A phenylalanine on a loop, with arginines close by, is the most distinctive residue of this site on a DNA transformation protein from Betaproteobacteria.

Target sequence: MARRNEYVDWLCERLAPLGSIRARRMFGAWGLYSGEFFFAIVSDDVFYVKADAVSEADFLREGLTPFTYAMKDGTPQSLRYYPLPESAIDDDGEFLRWARKGVEAALRAPRKLRRPEA

Starting minibinder, 66 residues: SIEEEIERIAKKYGEDPAEFKFALLDEYQDLKEANPDLSEKEKEKTMRGFLDYVVKKAEKEERERQ

That phenylalanine, target F27, lies against binder F20, V54 and A58. Binder helices 2 and 3 supply most of the interface. All structures and binding outcomes here come from computation, not measurement.

What follows from E27->Y, in helix 2 of the binder?

Result: Predicted affinity holds steady. Tyrosine rests against target L79 just as glutamate does, so the ring finds no new partner. The starting design remains the current lead.

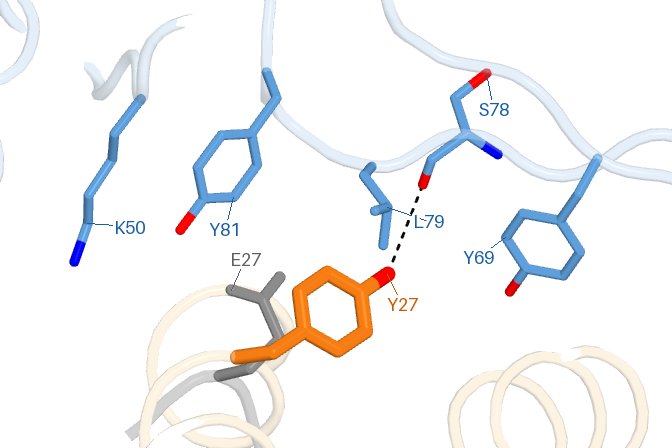
E27->Y near target L79 and Y81, with the old side chain gray, the new one orange and target residues blue. Only one of the repeated predictions is pictured each time, with dashes for its possible hydrogen bonds; the text counts only contacts that most of the models share.

How does F20->M, trading a ring for a flexible chain in helix 2, fare?

Result: The change is predicted to be harmless, but is not kept. Methionine covers the same target residues, M26 and F27, suggesting that an aromatic ring is unnecessary here.

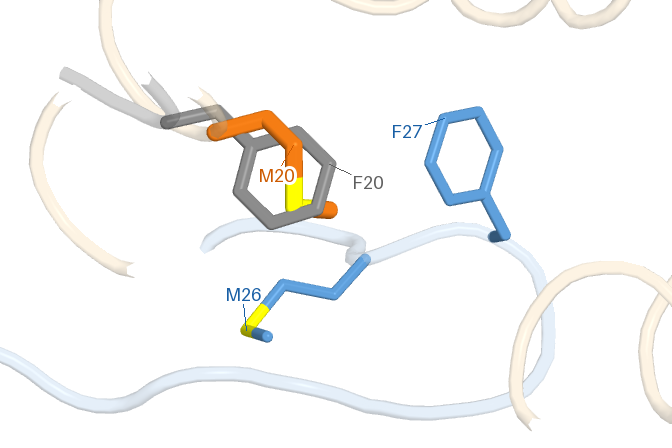
F20->M beside target M26 and F27.

What if E19->R reverses a charge in helix 2?

Result: Predicted affinity falls. Glutamate forms salt bridges with target R22 and R24, whereas the variant cannot be placed reliably. Repulsion among arginines is a plausible cause.

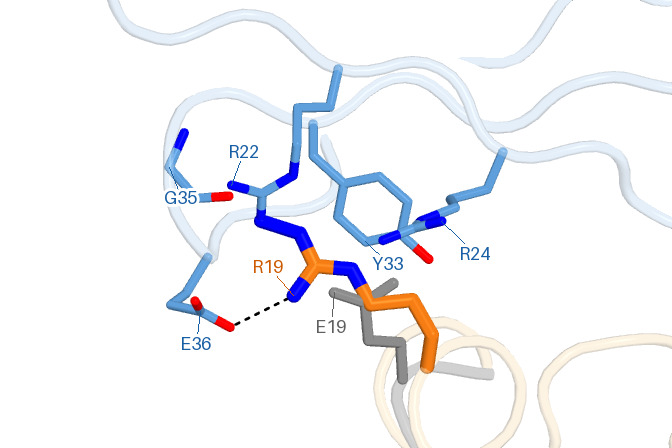
E19->R near target R22, R24 and Y33.

What does E15->I do in the loop before binder helix 2?

Result: It is predicted to be very harmful. Glutamate hydrogen-bonds to the backbone of target R25, which an isoleucine side chain cannot do. That loss may matter, though the variant's pose is too uncertain to tell.

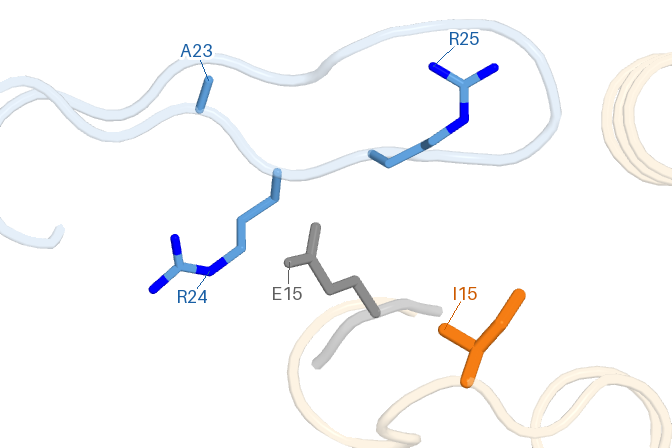
E15->I, laid onto the earlier design's pose, near target A23, R24 and R25.

How does the binder respond to T46->R in helix 3?

Result: Predicted affinity rises, and this variant becomes the current lead. Threonine only grazes target Y69 and Q77, while arginine lies along Q77 and hydrogen-bonds to it. The longer side chain probably closes a gap.

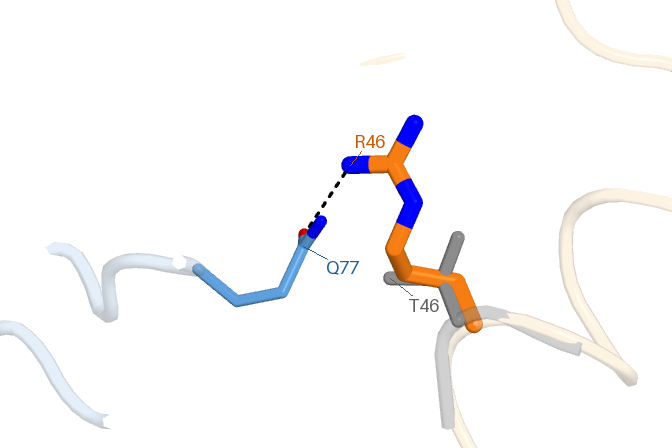
T46->R beside target Q77.

What comes of an aromatic ring in the binder loop, E15->F?

Result: The change is predicted to be harmful. Glutamate touches target R24 and bonds to the R25 backbone, but phenylalanine keeps no consistent contact. Both hydrophobic replacements do worse, so this arginine-rich stretch seems to prefer a polar, acidic partner.

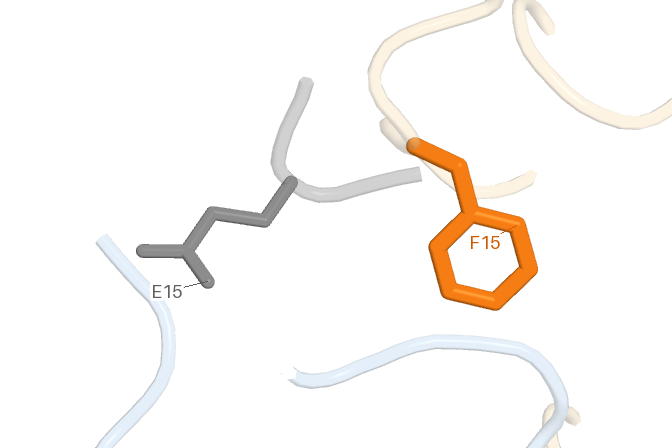
E15->F, with the old binder laid onto the new pose and no target residue close enough to draw.

What happens when D30->N removes a charge from helix 2?

Result: This is predicted to be helpful and is carried forward. Aspartate forms salt bridges with target K50 and R111, while the similarly sized asparagine only brushes target K50 and Y81. Binder Y13 and E61 gain contact with target F27, but the local contacts do not explain the improvement.

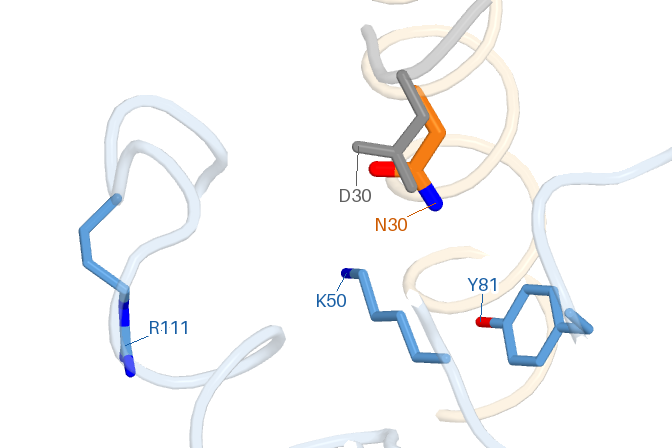
D30->N near target K50, Y81 and R111.

How does an acid in place of a helix 2 ring, F20->D, compare?

Result: Predicted affinity rises, giving a new current lead. Aspartate gives up phenylalanine's contact with target M26, still touches F27 and forms a salt bridge with R24. Binder L24 also meets target F27. Pairing with the arginine likely outweighs the lost hydrophobic contact.

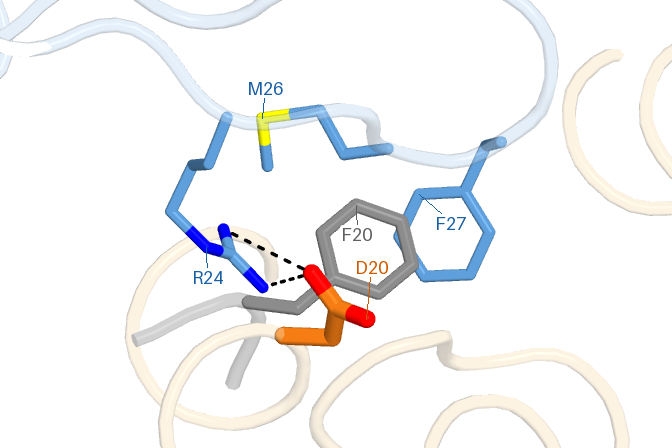
F20->D among target R24, M26 and F27.

And a ring in place of the neighbouring acid, E19->F?

Result: Predicted affinity falls. Phenylalanine lies against target R24, M26 and Y33, but glutamate's salt bridges to R22 and R24 disappear, as does the one from binder D20 to target R24. The added packing apparently cannot replace those charge pairs.

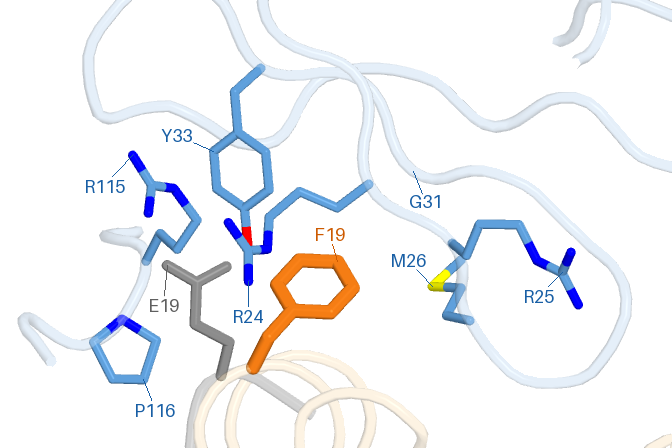
E19->F near target R24, M26 and Y33.

What does the same swap do in helix 3, as E61->F?

Result: Here it is predicted to be harmless, and the current lead stays. Glutamate pairs with target R3 and R25 and bonds to the G28 backbone. Phenylalanine instead rests on R25 and G28, which may compensate.

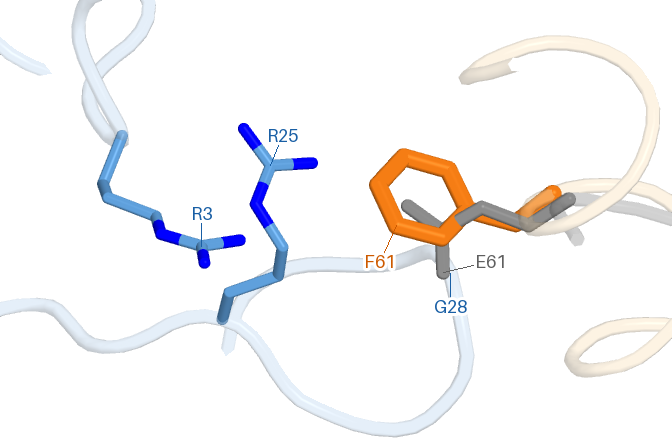
E61->F near target R3, R25 and G28.

What if N30->Q lengthens the helix 2 amide by one carbon?

Result: The change is predicted to be harmful. In the current lead, asparagine now hydrogen-bonds to target K50, and glutamine does too, so that contact explains nothing. Binder E19 loses its salt bridge to target R24, perhaps because the extra length shifts the helix.

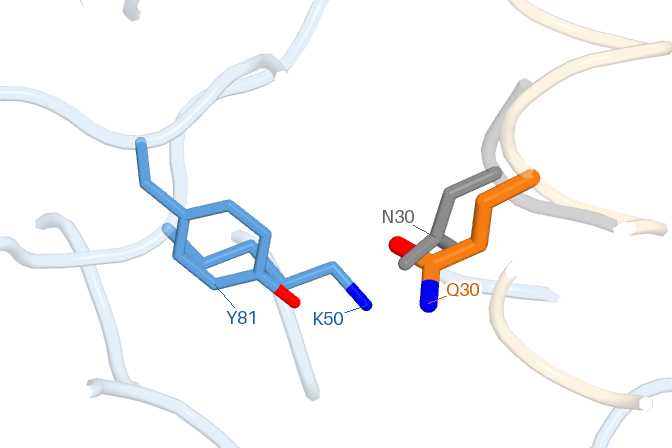
N30->Q beside target K50 and Y81.

How does E27->L, a branched hydrophobic residue in helix 2, perform?

Result: Predicted affinity rises, and the change joins the current lead. Where glutamate touches target L79, leucine settles against F38 and Y81. Binder A23 gains contact with target M26, and binder D26 with target F38, while binder N30 trades its bond to target K50 for one to the A51 backbone. Leucine seems to fit this aromatic patch in a way that tyrosine, tested on an earlier design, does not.

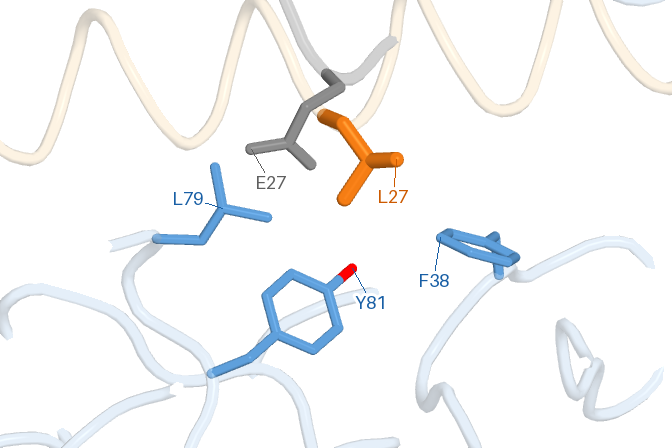
E27->L among target F38, L79 and Y81.

What is the effect of A10->V in binder helix 1?

Result: Predicted affinity is essentially unchanged, so alanine stays. Both side chains scarcely reach target F27, and a new contact between binder I9 and that ring brings no evident benefit.

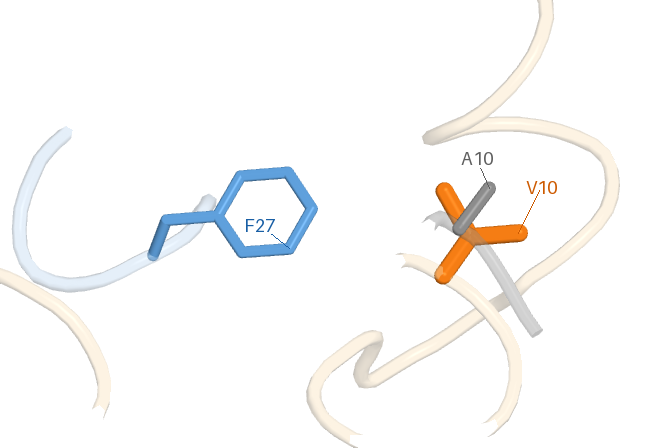
A10->V near target F27.

What about E33->W, late in helix 2?

Result: Predicted affinity falls sharply. Glutamate only skims target R80 and P110, whereas tryptophan presses against target D52, R108 and P110. The added contacts do not account for the drop, though the bulky ring may be hard to accommodate.

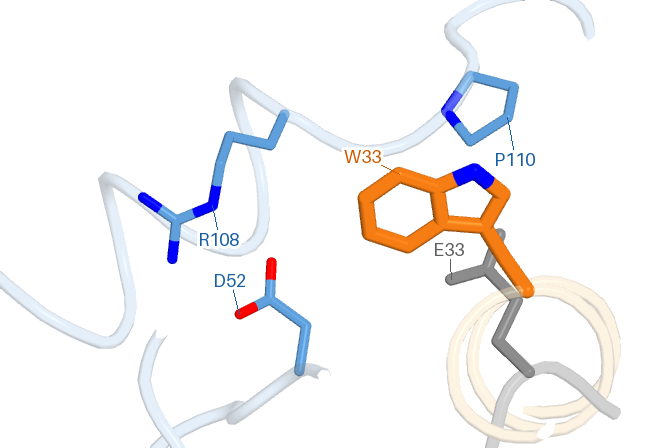
E33->W near target D52, R108 and P110.

How does a shorter acid, E33->D, fare at that position?

Result: It is predicted to be harmless and is not adopted. Aspartate hardly meets target R80, so both acids probably contribute little.

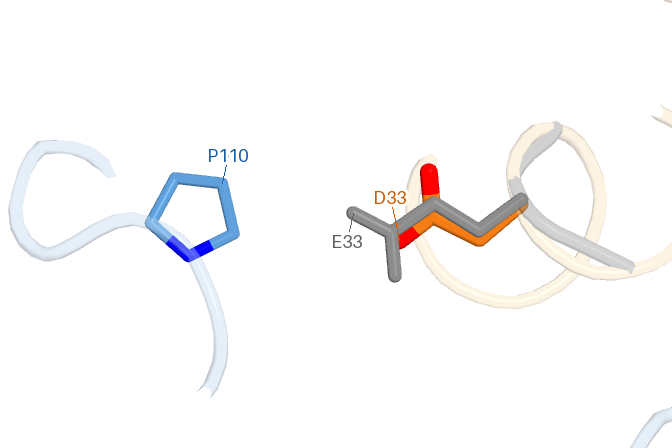
E33->D near target P110.

What follows when R46->K exchanges one basic residue for another in helix 3?

Result: Predicted affinity stays level, and arginine is retained. Lysine lacks arginine's packing against target Q77 and the backbone hydrogen bond with Y69, but keeps the hydrogen bond to Q77. A long donor appears sufficient.

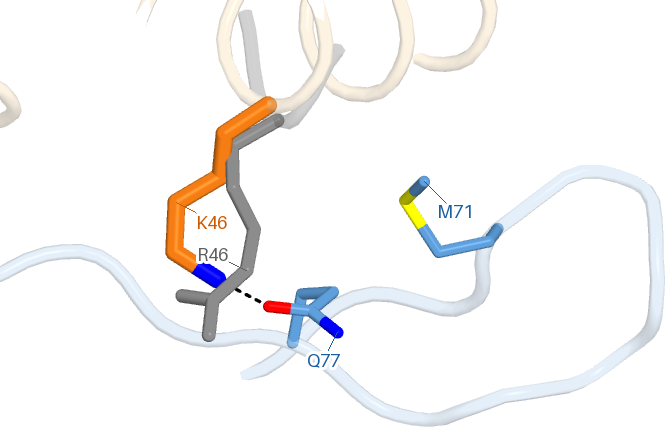
R46->K beside target M71 and Q77.

What does D26->S, a small neutral residue in helix 2, do?

Result: The change is predicted to be harmless, leaving the current lead in place. Serine keeps aspartate's contact with target F38 and loses the salt bridge to K50, which therefore looks dispensable.

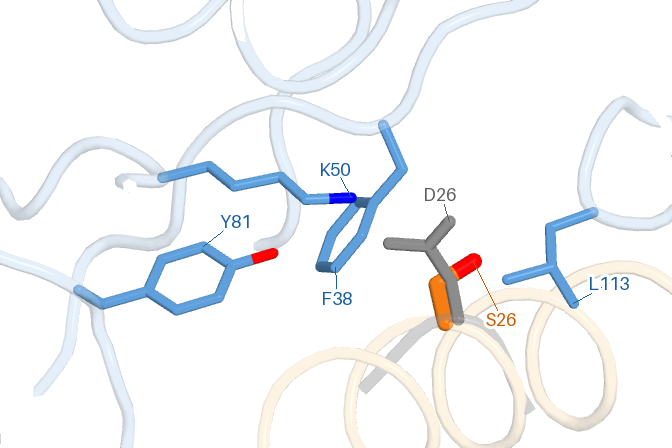
D26->S near target F38, K50 and Y81.

How does N30->W, a large ring in helix 2, compare with the amide?

Result: Predicted affinity falls steeply. Asparagine bonds to the backbones of target A51 and R80 and leans on Y81. Tryptophan keeps the R80 bond and spreads over target K50, A51, D52, R80, Y81, A105 and A109, but loses the A51 bond. Together with the glutamine variant, this suggests a position that suits a short side chain.

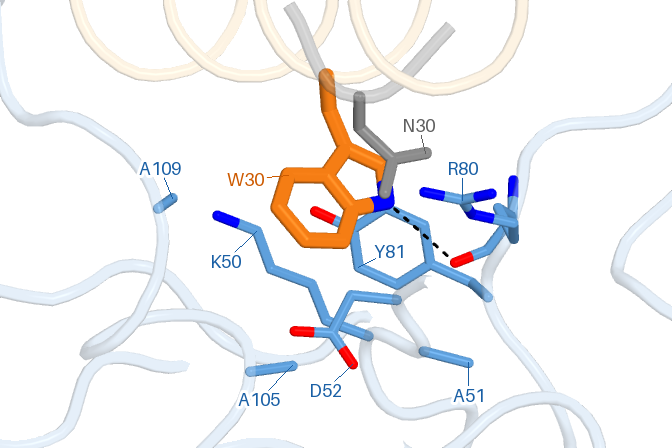
N30->W among target K50, A51, R80 and Y81.

The best design overall carries T46->R, D30->N, F20->D and E27->L. Its predicted affinity is far above that of the start, and its interface is modelled with confidence.

Final sequence: SIEEEIERIAKKYGEDPAEDKFALLDLYQNLKEANPDLSEKEKEKRMRGFLDYVVKKAEKEERERQ

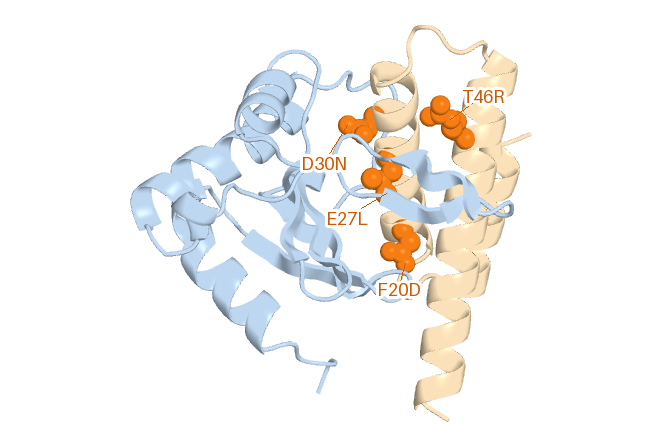
The final complex, with the target pale blue, the binder pale orange and side chains that differ from the start as orange spheres.

The predictions favor acids at binder positions 15, 19 and 20, facing target R3, R22, R24 and R25. They favor leucine at binder 27 against target F38 and Y81, and a short neutral amide at binder 30 for the target backbone at A51 and R80. Binder 46 suits a long hydrogen-bond donor, arginine or lysine, that reaches target Q77.

In the final model, binder Y13, L24, V54 and A58 surround target F27, while binder F50 and Y53 cover target F67, Y69 and L79, although no variant tests these binder positions. Binder positions 10, 26 and 61 tolerate the changes tried. The predictions argue against hydrophobic residues at binder 15, arginine or phenylalanine at 19, side chains longer than asparagine at 30, and tryptophan at 33, even where the replacement touches more of the target.